Client: Which surface of the target, a DUF3828 domain-containing protein from Ralstonia, does this minibinder cover?

The target sequence is MQTIHKPLTIFALLLTQSVYARDAIEHSIAQHASASTGIACPAADSPTFIQKFSEEEPIQKEFTQYTLERLQLDPKSQPEPSTVVRHLHRDQLRFPIIPSEQERANQMLEIQMDSASAGKASVTLTKLDTDYQVRYHFKKNGCWMLERIEDRSL

The starting binder is MTREELRRLAEKFRRRGLPARIKDGALYVWYKGLWQRAVPGTPDFEYELRLIEEALREFERERERERER

Folding the sequences together gives this model.
Amino acid sequence: MQTIHKPLTIFALLLTQSVYARDAIEHSIAQHASASTGIACPAADSPTFIQKFSEEEPIQKEFTQYTLERLQLDPKSQPEPSTVVRHLHRDQLRFPIIPSEQERANQMLEIQMDSASAGKASVTLTKLDTDYQVRYHFKKNGCWMLERIEDRSL
Amino acid sequence: MTREELRRLAEKFRRRGLPARIKDGALYVWYKGLWQRAVPGTPDFEYELRLIEEALREFERERERERER
């Protein structure tokens, strides 16, 4: 019964090494981009980045683009409400810019991924039984960063 | 992917401890305050599913660490 166990162990170890190597490459690329600025990227993948970004105001401050695009409805436009796009500079931003999990629970807000690719991701924030809807767009250029907010509520 | 295959995939995540649902033909899995989405039949499906599977592996590693304490 001694001859059976060793070959299976070897094959299992080899298969797991391929998966880990790919993940390590993705993390290394993100860290190289951050090293040029002296600040490590919070995460390589968008879900982990978004989780950290929403929970930590210092991460929001560091990883929001200095010029942020904000779409908002203009209720006074004629003949019907239209969108207005503004380019907000850092000193016009208020933090926290996205509610934490605790704040979302307290306000009955849900957050949901819309789409994700290696370089772009977005989430939609909604409030149960209302027309509240805010979408956050993230872009990876070195590190993940918030680039745009679409506020279609009011 | 068939509707039944998608249901089995959602059941896999539920059995392993993550809330999962199907809405409008898409898989949703909850992890650390966020519904992650994967949409069959789109160019990004394999990438999106890989992100969800990574979340499951992280969840399982955290749960294992907690059981050892």
């Amino acid at each position: 019964m001694q001859t059976i166990h060793k070959p299976l162990t070897i094959f299992a170890l080899l298969l797991t090494q391929s998966v880990y190597a790919r993940d390590a490459i993705e993390h290394s690329i993100a860290q190289h981009a951050s090293a040029s600025t002296g600040i490590a990227c919070p995460a390589a993948d968008s879900p982990t980045f978004i989780q950290k970004f929403s929970e930590e105001e210092p991460i929001q401050k560091e990883f929001t683009q200095y010029t942020l695009e904000r779409l908002q409805l203009d209720p006074k436009s004629q003949p019907e409400p239209s969108t207005v796009v503004r380019h907000l500079h850092r000193d016009q931003l208020r933090f926290p810019i996205i509610p934490s999990e605790q704040e979302r629970a307290n306000q009955m807000l849900e957050i949901q991924m819309d789409s994700a690719s290696a370089g772009k991701a977005s989430v939609t924030l909604t409030k149960l039984d209302t027309d509240y809807q805010v979408r956050y767009h993230f872009k990876k250029n070195g590190c993940w960063m918030l680039e745009r907010i679409e506020d279609r509520s009011l | 992917m068939t509707r039944e295959e998608l249901r089995r995939l959602a059941e896999k995540f539920r059995r392993r401890g993550l809330p999962a649902r199907i809405k409008d033909g898409a898989l949703y899995v909850w992890y650390k305050g966020l519904w992650q989405r994967a949409v069959p039949g789109t160019p990004d499906f394999e990438y999106e599913l890989r992100l969800i599977e990574e979340a499951l592996r992280e969840f399982e590693r955290e749960r294992e660490r907690e059981r050892e304490r």

Consultant: It covers a strand running through target Ile111 and Met113, and neighboring helices carrying Pro47, Gln51 and Arg104. Binder Trp35 pairs with that strand, backbone to backbone. All structures and binding effects here come from prediction, not laboratory measurement.

Client: Binder Tyr31, on the second strand, hydrogen-bonds through the backbone to target Gln51. True or false: Tyr31His weakens predicted binding.

Consultant: False, predicted binding strengthens, and this variant becomes the baseline. Histidine keeps the same bond, so the contacts leave the gain unexplained.

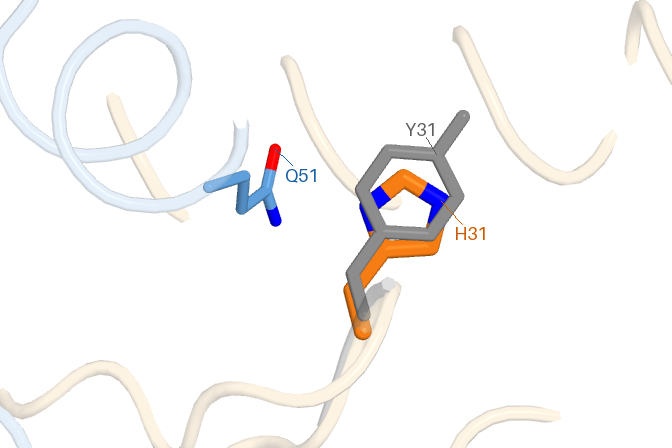
Tyr31His beside target Gln51, with the old side chain gray, the new one orange and target residues blue. Throughout, dashed lines are the polar contacts of just the one model drawn; the text follows the consensus of the predictions, so the two can differ.

Client: Binder Ala55, on the second helix, has no steady target contact. Does Ala55Arg hold on as well as the baseline?

Consultant: No, it is predicted to hold less well, so we drop it. Arginine hydrogen-bonds to target Thr48, but binder His31 loses its bond to target Gln51, perhaps a poor trade in this setting.

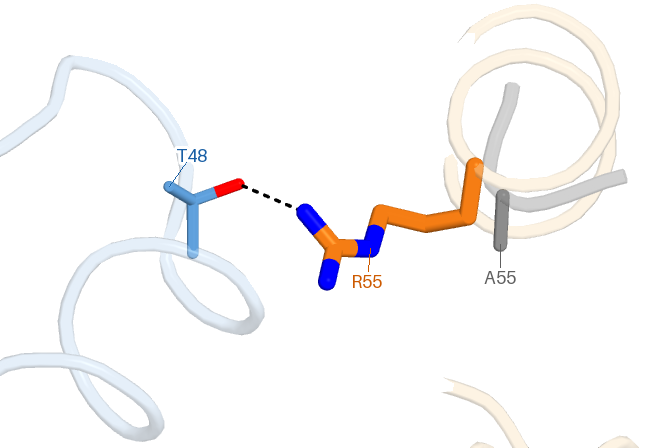
Ala55Arg with target Thr48.

Client: Binder Gly33, in a loop, makes a backbone hydrogen bond with target Arg104. Might Gly33Lys bind more poorly?

Consultant: Yes, much poorer binding is expected, and the baseline stands. Lysine keeps that bond and forms a salt bridge with target Glu101, yet binder His31 again loses target Gln51. A positive charge near target Arg104 may be unwelcome.

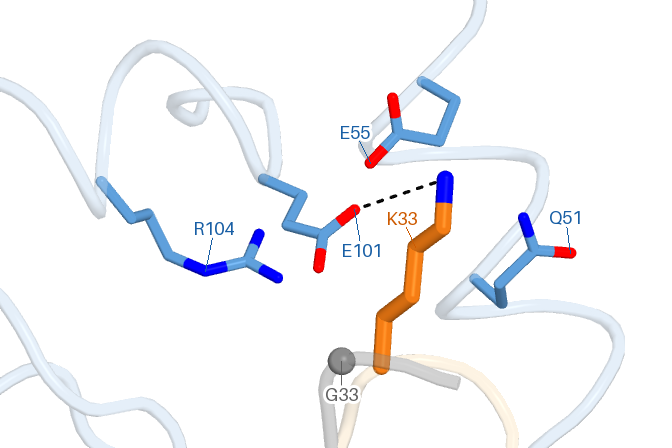
Gly33Lys with target Gln51, Glu55, Glu101 and Arg104.

Client: Binder Trp30 grazes target Glu101, while binder Arg7 and Val39 have no steady contact. True or false: Arg7Leu/Trp30Tyr/Val39Asn weakens binding.

Consultant: False, modelled binding improves, and all three swaps enter the baseline. Tyrosine hydrogen-bonds to target Glu101, while the other two stay off the interface. That bond may help, but no swap can be credited alone.

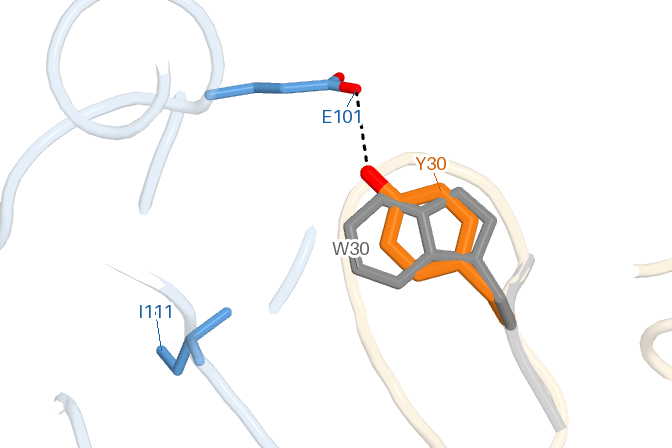
Trp30Tyr with target Glu101 and Ile111.

Client: Binder His31 bonds to target Gln51, and binder Ala55 is free. On the third strand, binder Gln36 touches target Pro47 and Met113, while binder Arg37 touches target Met113 and Asp114, bonding to the latter's backbone. Does His31Trp/Gln36Leu/Arg37Lys/Ala55Arg hold on as well?

Consultant: Yes, and even better by prediction, making it the baseline. Tryptophan lies against target Pro47, Thr48 and Gln51. Leucine and lysine keep their predecessors' packing, while the new arginine meets target Pro47 and forms a salt bridge with target Asp45. Several hydrogen bonds disappear, including binder Tyr30's, but greasier packing around the proline may outweigh them. Ala55Arg, unfavorable alone, finds different partners here.

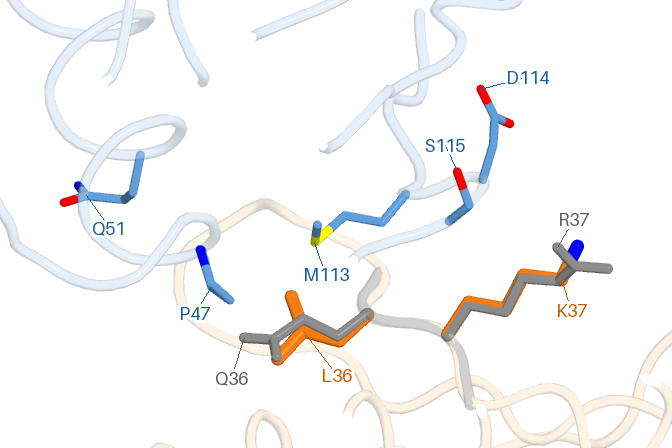
Arg37Lys and Gln36Leu with target Pro47, Gln51, Met113, Asp114 and Ser115.

Client: Binder Gly33 bonds to target Arg104, binder Leu34 nestles against target Ile50, Ile111, Gln112 and Met113, and binder Glu48 bonds to target Ala116's backbone. Might Gly33Lys/Leu34Arg/Glu48Asp bind more poorly?

Consultant: Yes, far poorer binding is expected, so we discard it. No reliable bound arrangement emerges. Putting charge into leucine's hydrophobic site is a plausible cause, though Gly33Lys is already unfavorable alone.

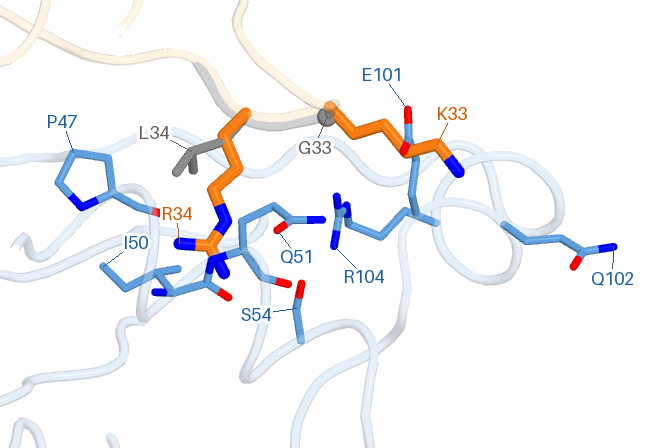
Leu34Arg and Gly33Lys overlaid on the baseline pose, with target Pro47, Ile50, Gln51, Glu101 and Arg104.

Client: Binder Tyr47, on the second helix, covers target Ala116, Ser117 and Ala118 and bonds to the serine's backbone. True or false: Tyr47Phe weakens binding.

Consultant: False; predicted binding barely shifts, and tyrosine stays. Phenylalanine covers the same residues without the bond, suggesting the ring matters more than the hydroxyl.

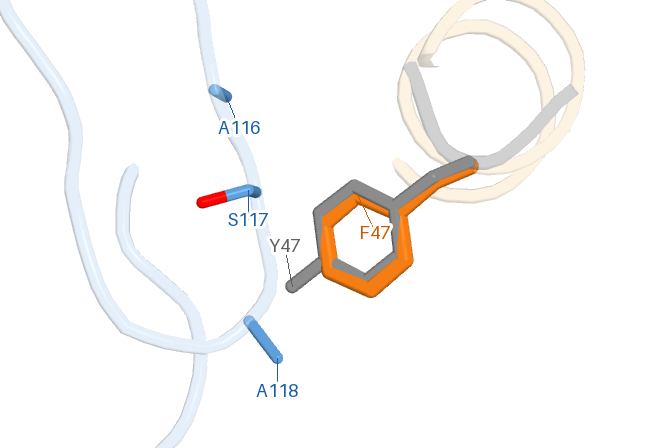
Tyr47Phe with target Ala116, Ser117 and Ala118.

Client: Binder Tyr30 now only brushes target Glu101. Does Tyr30Glu hold on as well?

Consultant: Yes, about as well in the prediction, leaving the baseline unchanged. Glutamate finds no steady partner, and binder Leu34 picks up target Pro47. There is probably little contact here to lose.

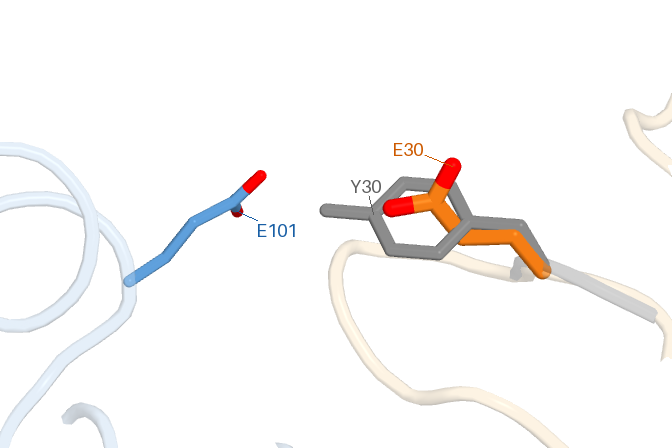
Tyr30Glu with target Glu101.

Client: Besides Tyr30's light touch, binder Leu36 rests on target Pro47 and Met113, and binder Lys37 on target Met113 and Asp114. Might Tyr30Trp/Leu36Phe/Lys37Arg bind more poorly?

Consultant: Yes, much poorer binding is expected, and we keep none of it. Tryptophan still grazes target Glu101, phenylalanine keeps leucine's partners, and arginine bonds to the target strand's backbone. However, binder Trp31 loses target Pro47 and binder Leu34 loses target Gln112. The added bulk may unsettle its neighbors.

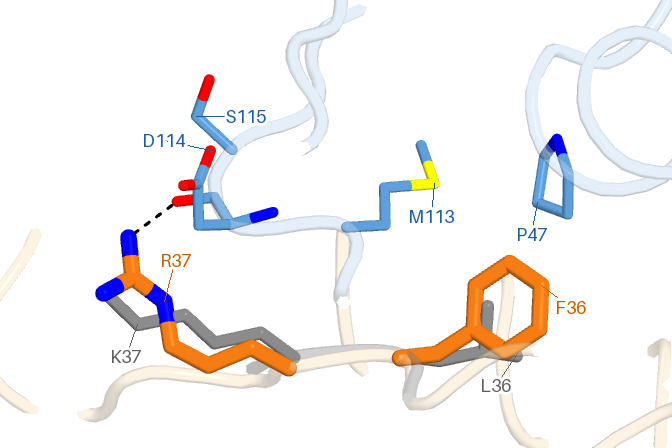
Lys37Arg and Leu36Phe with target Pro47, Met113, Asp114 and Ser115.

Client: Binder Leu51 sits against target Pro47, with binder Tyr30 and Lys37 as before. True or false: Tyr30Trp/Lys37Arg/Leu51Arg weakens binding.

Consultant: True, predicted binding falls sharply, so the baseline stays. Binder Arg51 leaves the proline and only skims target Asp45, while binder Arg37 shifts toward target Ser115. Binder Leu34 loses target Gln112 and Met113, and binder Glu48 loses its bond. Lost hydrophobic packing may be responsible, but the two swaps shared with the previous variant are also suspects.

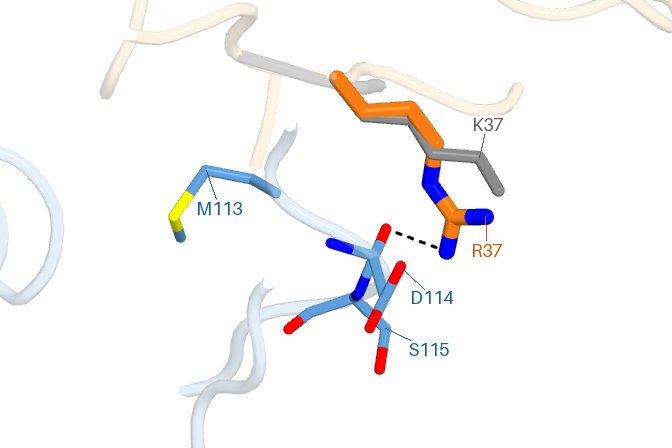
Lys37Arg with target Met113, Asp114 and Ser115.

Client: Binder Lys32 touches target Gln51, binder Glu48 bonds to target Ala116, binder Arg55 meets target Asp45 and Pro47, and binder Glu58 grazes target Thr48. Does Lys32Arg/Glu48Ile/Arg55Lys/Glu58Ser hold on as well?

Consultant: Yes, computed binding is similar, and we keep the baseline. Binder Arg32 and Lys55 preserve the old contacts, the lysine adding a bond to target Thr48, while serine makes no steady contact. Isoleucine leans on target Met113, Ser115 and Ala116, perhaps compensating for glutamate's bond.

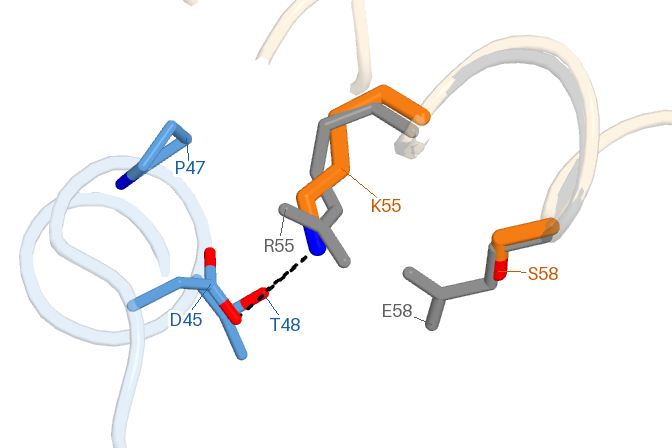
Arg55Lys and Glu58Ser with target Asp45, Pro47 and Thr48.

Client: Binder Leu34 contacts target Ile50, Ile111, Gln112 and Met113. Might Leu34Trp bind more poorly?

Consultant: No; binding is expected to be similar, and leucine stays. Tryptophan gives up target Gln112 and reaches target Pro47 and Val123, while binder Leu36 loses target Met113. The site seems to accept a larger hydrophobic group without rewarding it.

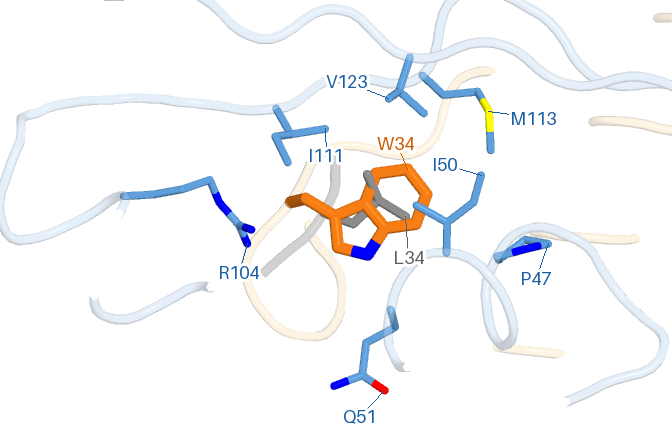
Leu34Trp with target Pro47, Ile50, Ile111, Met113 and Val123.

Client: Binder Arg21 forms a salt bridge with target Glu110, to which binder Trp35 also hydrogen-bonds. Binder Tyr47 covers target Ala116 to Ala118, and binder Arg55 bridges to target Asp45. True or false: Arg21Lys/Trp35Phe/Tyr47Leu/Arg55Tyr weakens binding.

Consultant: True, modelled binding weakens, so we pass on it. Lysine keeps its bridge, and phenylalanine keeps the strand pairing but loses the side-chain bond. Leucine has no steady contact, and the new tyrosine trades a salt bridge for a hydrogen bond. Losing the ring at binder position 47 is one likely contributor.

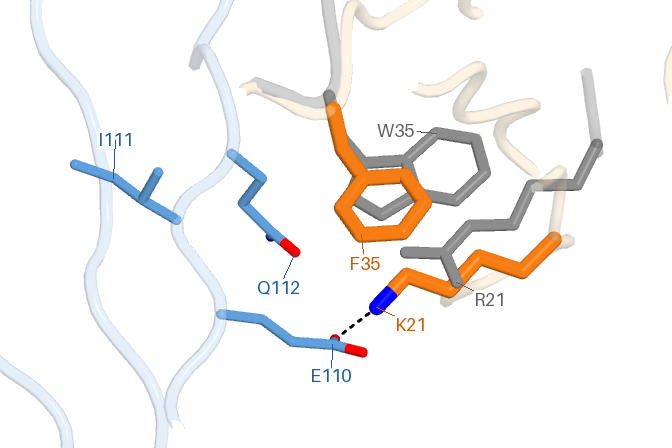
Trp35Phe and Arg21Lys with target Glu110, Ile111 and Gln112.

Client: Binder Lys23 and Tyr28 graze target Gln112, the tyrosine also Met113. Binder Glu48 bonds to target Ala116, and binder Leu51 touches target Pro47. Does Lys23Phe/Tyr28Phe/Glu48Ser/Leu51Ile hold on as well?

Consultant: No, its predicted hold is far weaker, and the baseline remains. Binder Phe28 meets target Gln112 and isoleucine keeps the proline, but binder Phe23 and Ser48 lack steady contacts. Binder Trp35, Lys37 and Tyr47 each lose a contact too. Serine may be too short to replace glutamate, though any of the four could contribute.

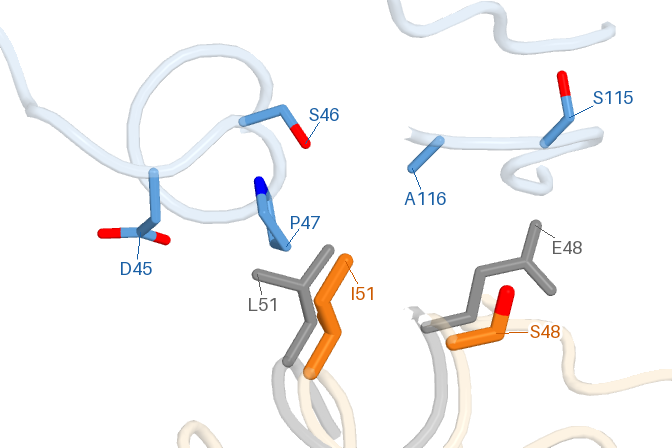
Leu51Ile and Glu48Ser with target Asp45, Ser46, Pro47, Ser115 and Ala116.

Client: Binder Tyr30 still just grazes target Glu101. Might Tyr30Met bind more poorly?

Consultant: No; similar binding is expected, so tyrosine stays. Methionine makes no lasting contact, again suggesting that this position contributes little directly.

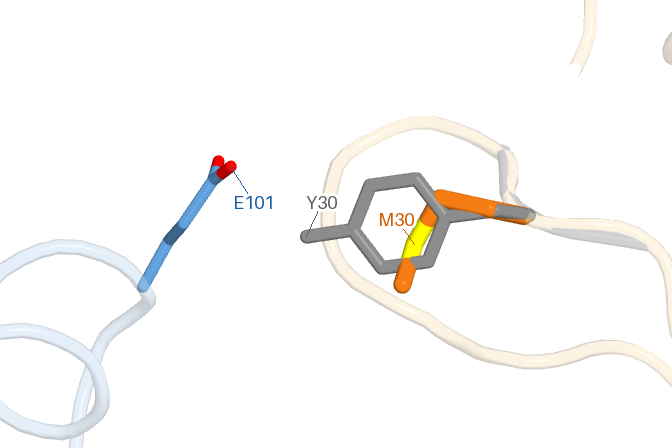
Tyr30Met with target Glu101.

Client: Binder Lys23 and Tyr28 skim the target strand, binder Gly33 bonds to target Arg104, and binder Leu34 occupies the hydrophobic site. True or false: Lys23Glu/Tyr28Ile/Gly33Phe/Leu34Ala weakens binding.

Consultant: True, it is predicted to be much weaker and is set aside. Its position on the target is too uncertain to read contacts. Alanine may leave the site underfilled, but the other swaps cannot be cleared.

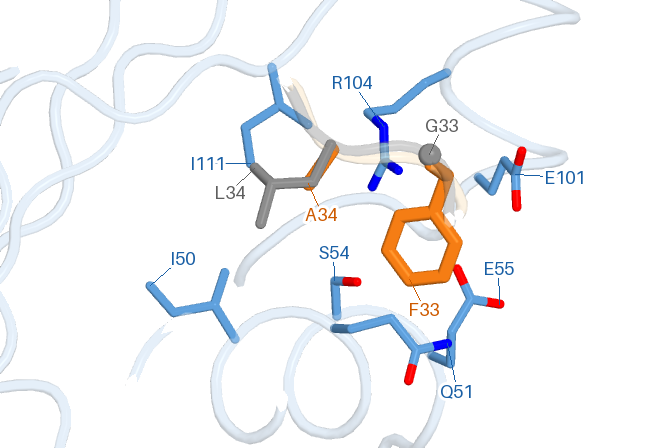
Leu34Ala and Gly33Phe overlaid on the baseline pose, with target Ile50, Gln51, Glu101, Arg104 and Ile111.

Client: With binder Gly33 and Leu34 placed as before, and binder Lys37 against target Met113 and Asp114, does Gly33Glu/Leu34Ile/Lys37Asn hold on as well?

Consultant: Yes, about equally in the prediction, so nothing is adopted. Glutamate lacks the bond to target Arg104 and sits near the like-charged target Glu101. Isoleucine contacts target Ile50, Gln51 and Ile111, and asparagine keeps target Met113. Retaining a hydrophobic anchor may help, but the contacts don't explain why the like charges are tolerated.

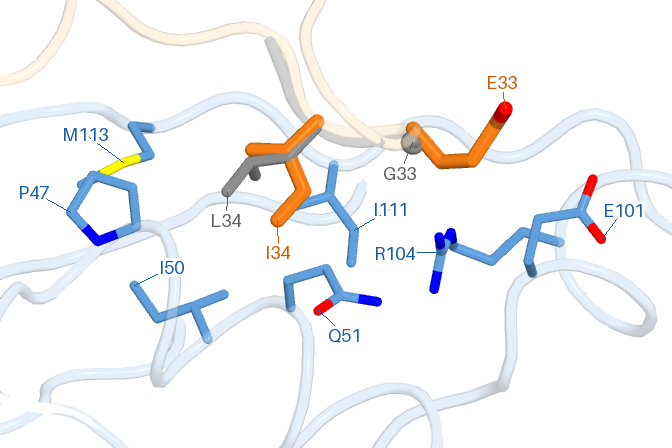
Leu34Ile and Gly33Glu with target Pro47, Ile50, Gln51, Glu101, Arg104, Ile111 and Met113.

Client: Which design comes out best overall?

Consultant: The current baseline, carrying Arg7Leu/Trp30Tyr/Tyr31Trp/Gln36Leu/Arg37Lys/Val39Asn/Ala55Arg. It is predicted to bind far better than the start, with a confidently modelled interface.

Its sequence is MTREELLRLAEKFRRRGLPARIKDGALYVYWKGLWLKANPGTPDFEYELRLIEERLREFERERERERER

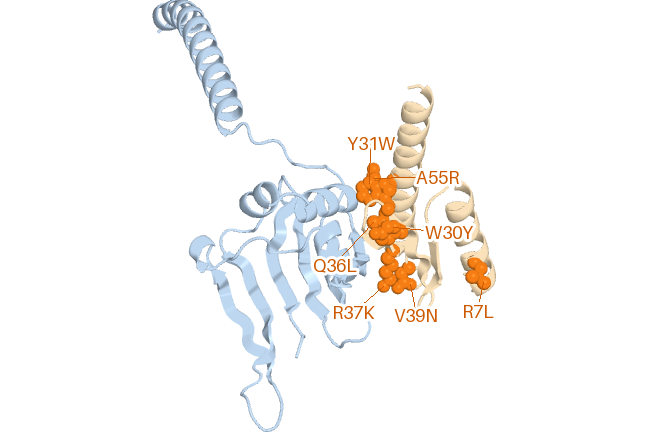
The whole final complex, target pale blue and binder pale orange, with side chains changed from the start as orange spheres.

Client: What does this target want from a binder?

Consultant: The predictions favor a strand pairing with target Ile111 and Met113, as binder Trp35 does, beside a sizable hydrophobic residue at binder position 34, whether leucine, isoleucine or tryptophan. They favor surrounding target Pro47 with binder Trp31, Leu36 and Leu51, and an aromatic ring at binder position 47 over target Ala116 to Ala118. At the edges, arginine or lysine at binder positions 21 and 55 meets target Glu110 and Asp45, respectively, and binder position 48 seems to need enough length to reach target Ala116.

They disfavor lysine at binder position 33, despite its salt bridge. On the less certain evidence of combined swaps, they also disfavor arginine or alanine at binder position 34, arginine at 51, and restoring binder Trp30 and Arg37 together.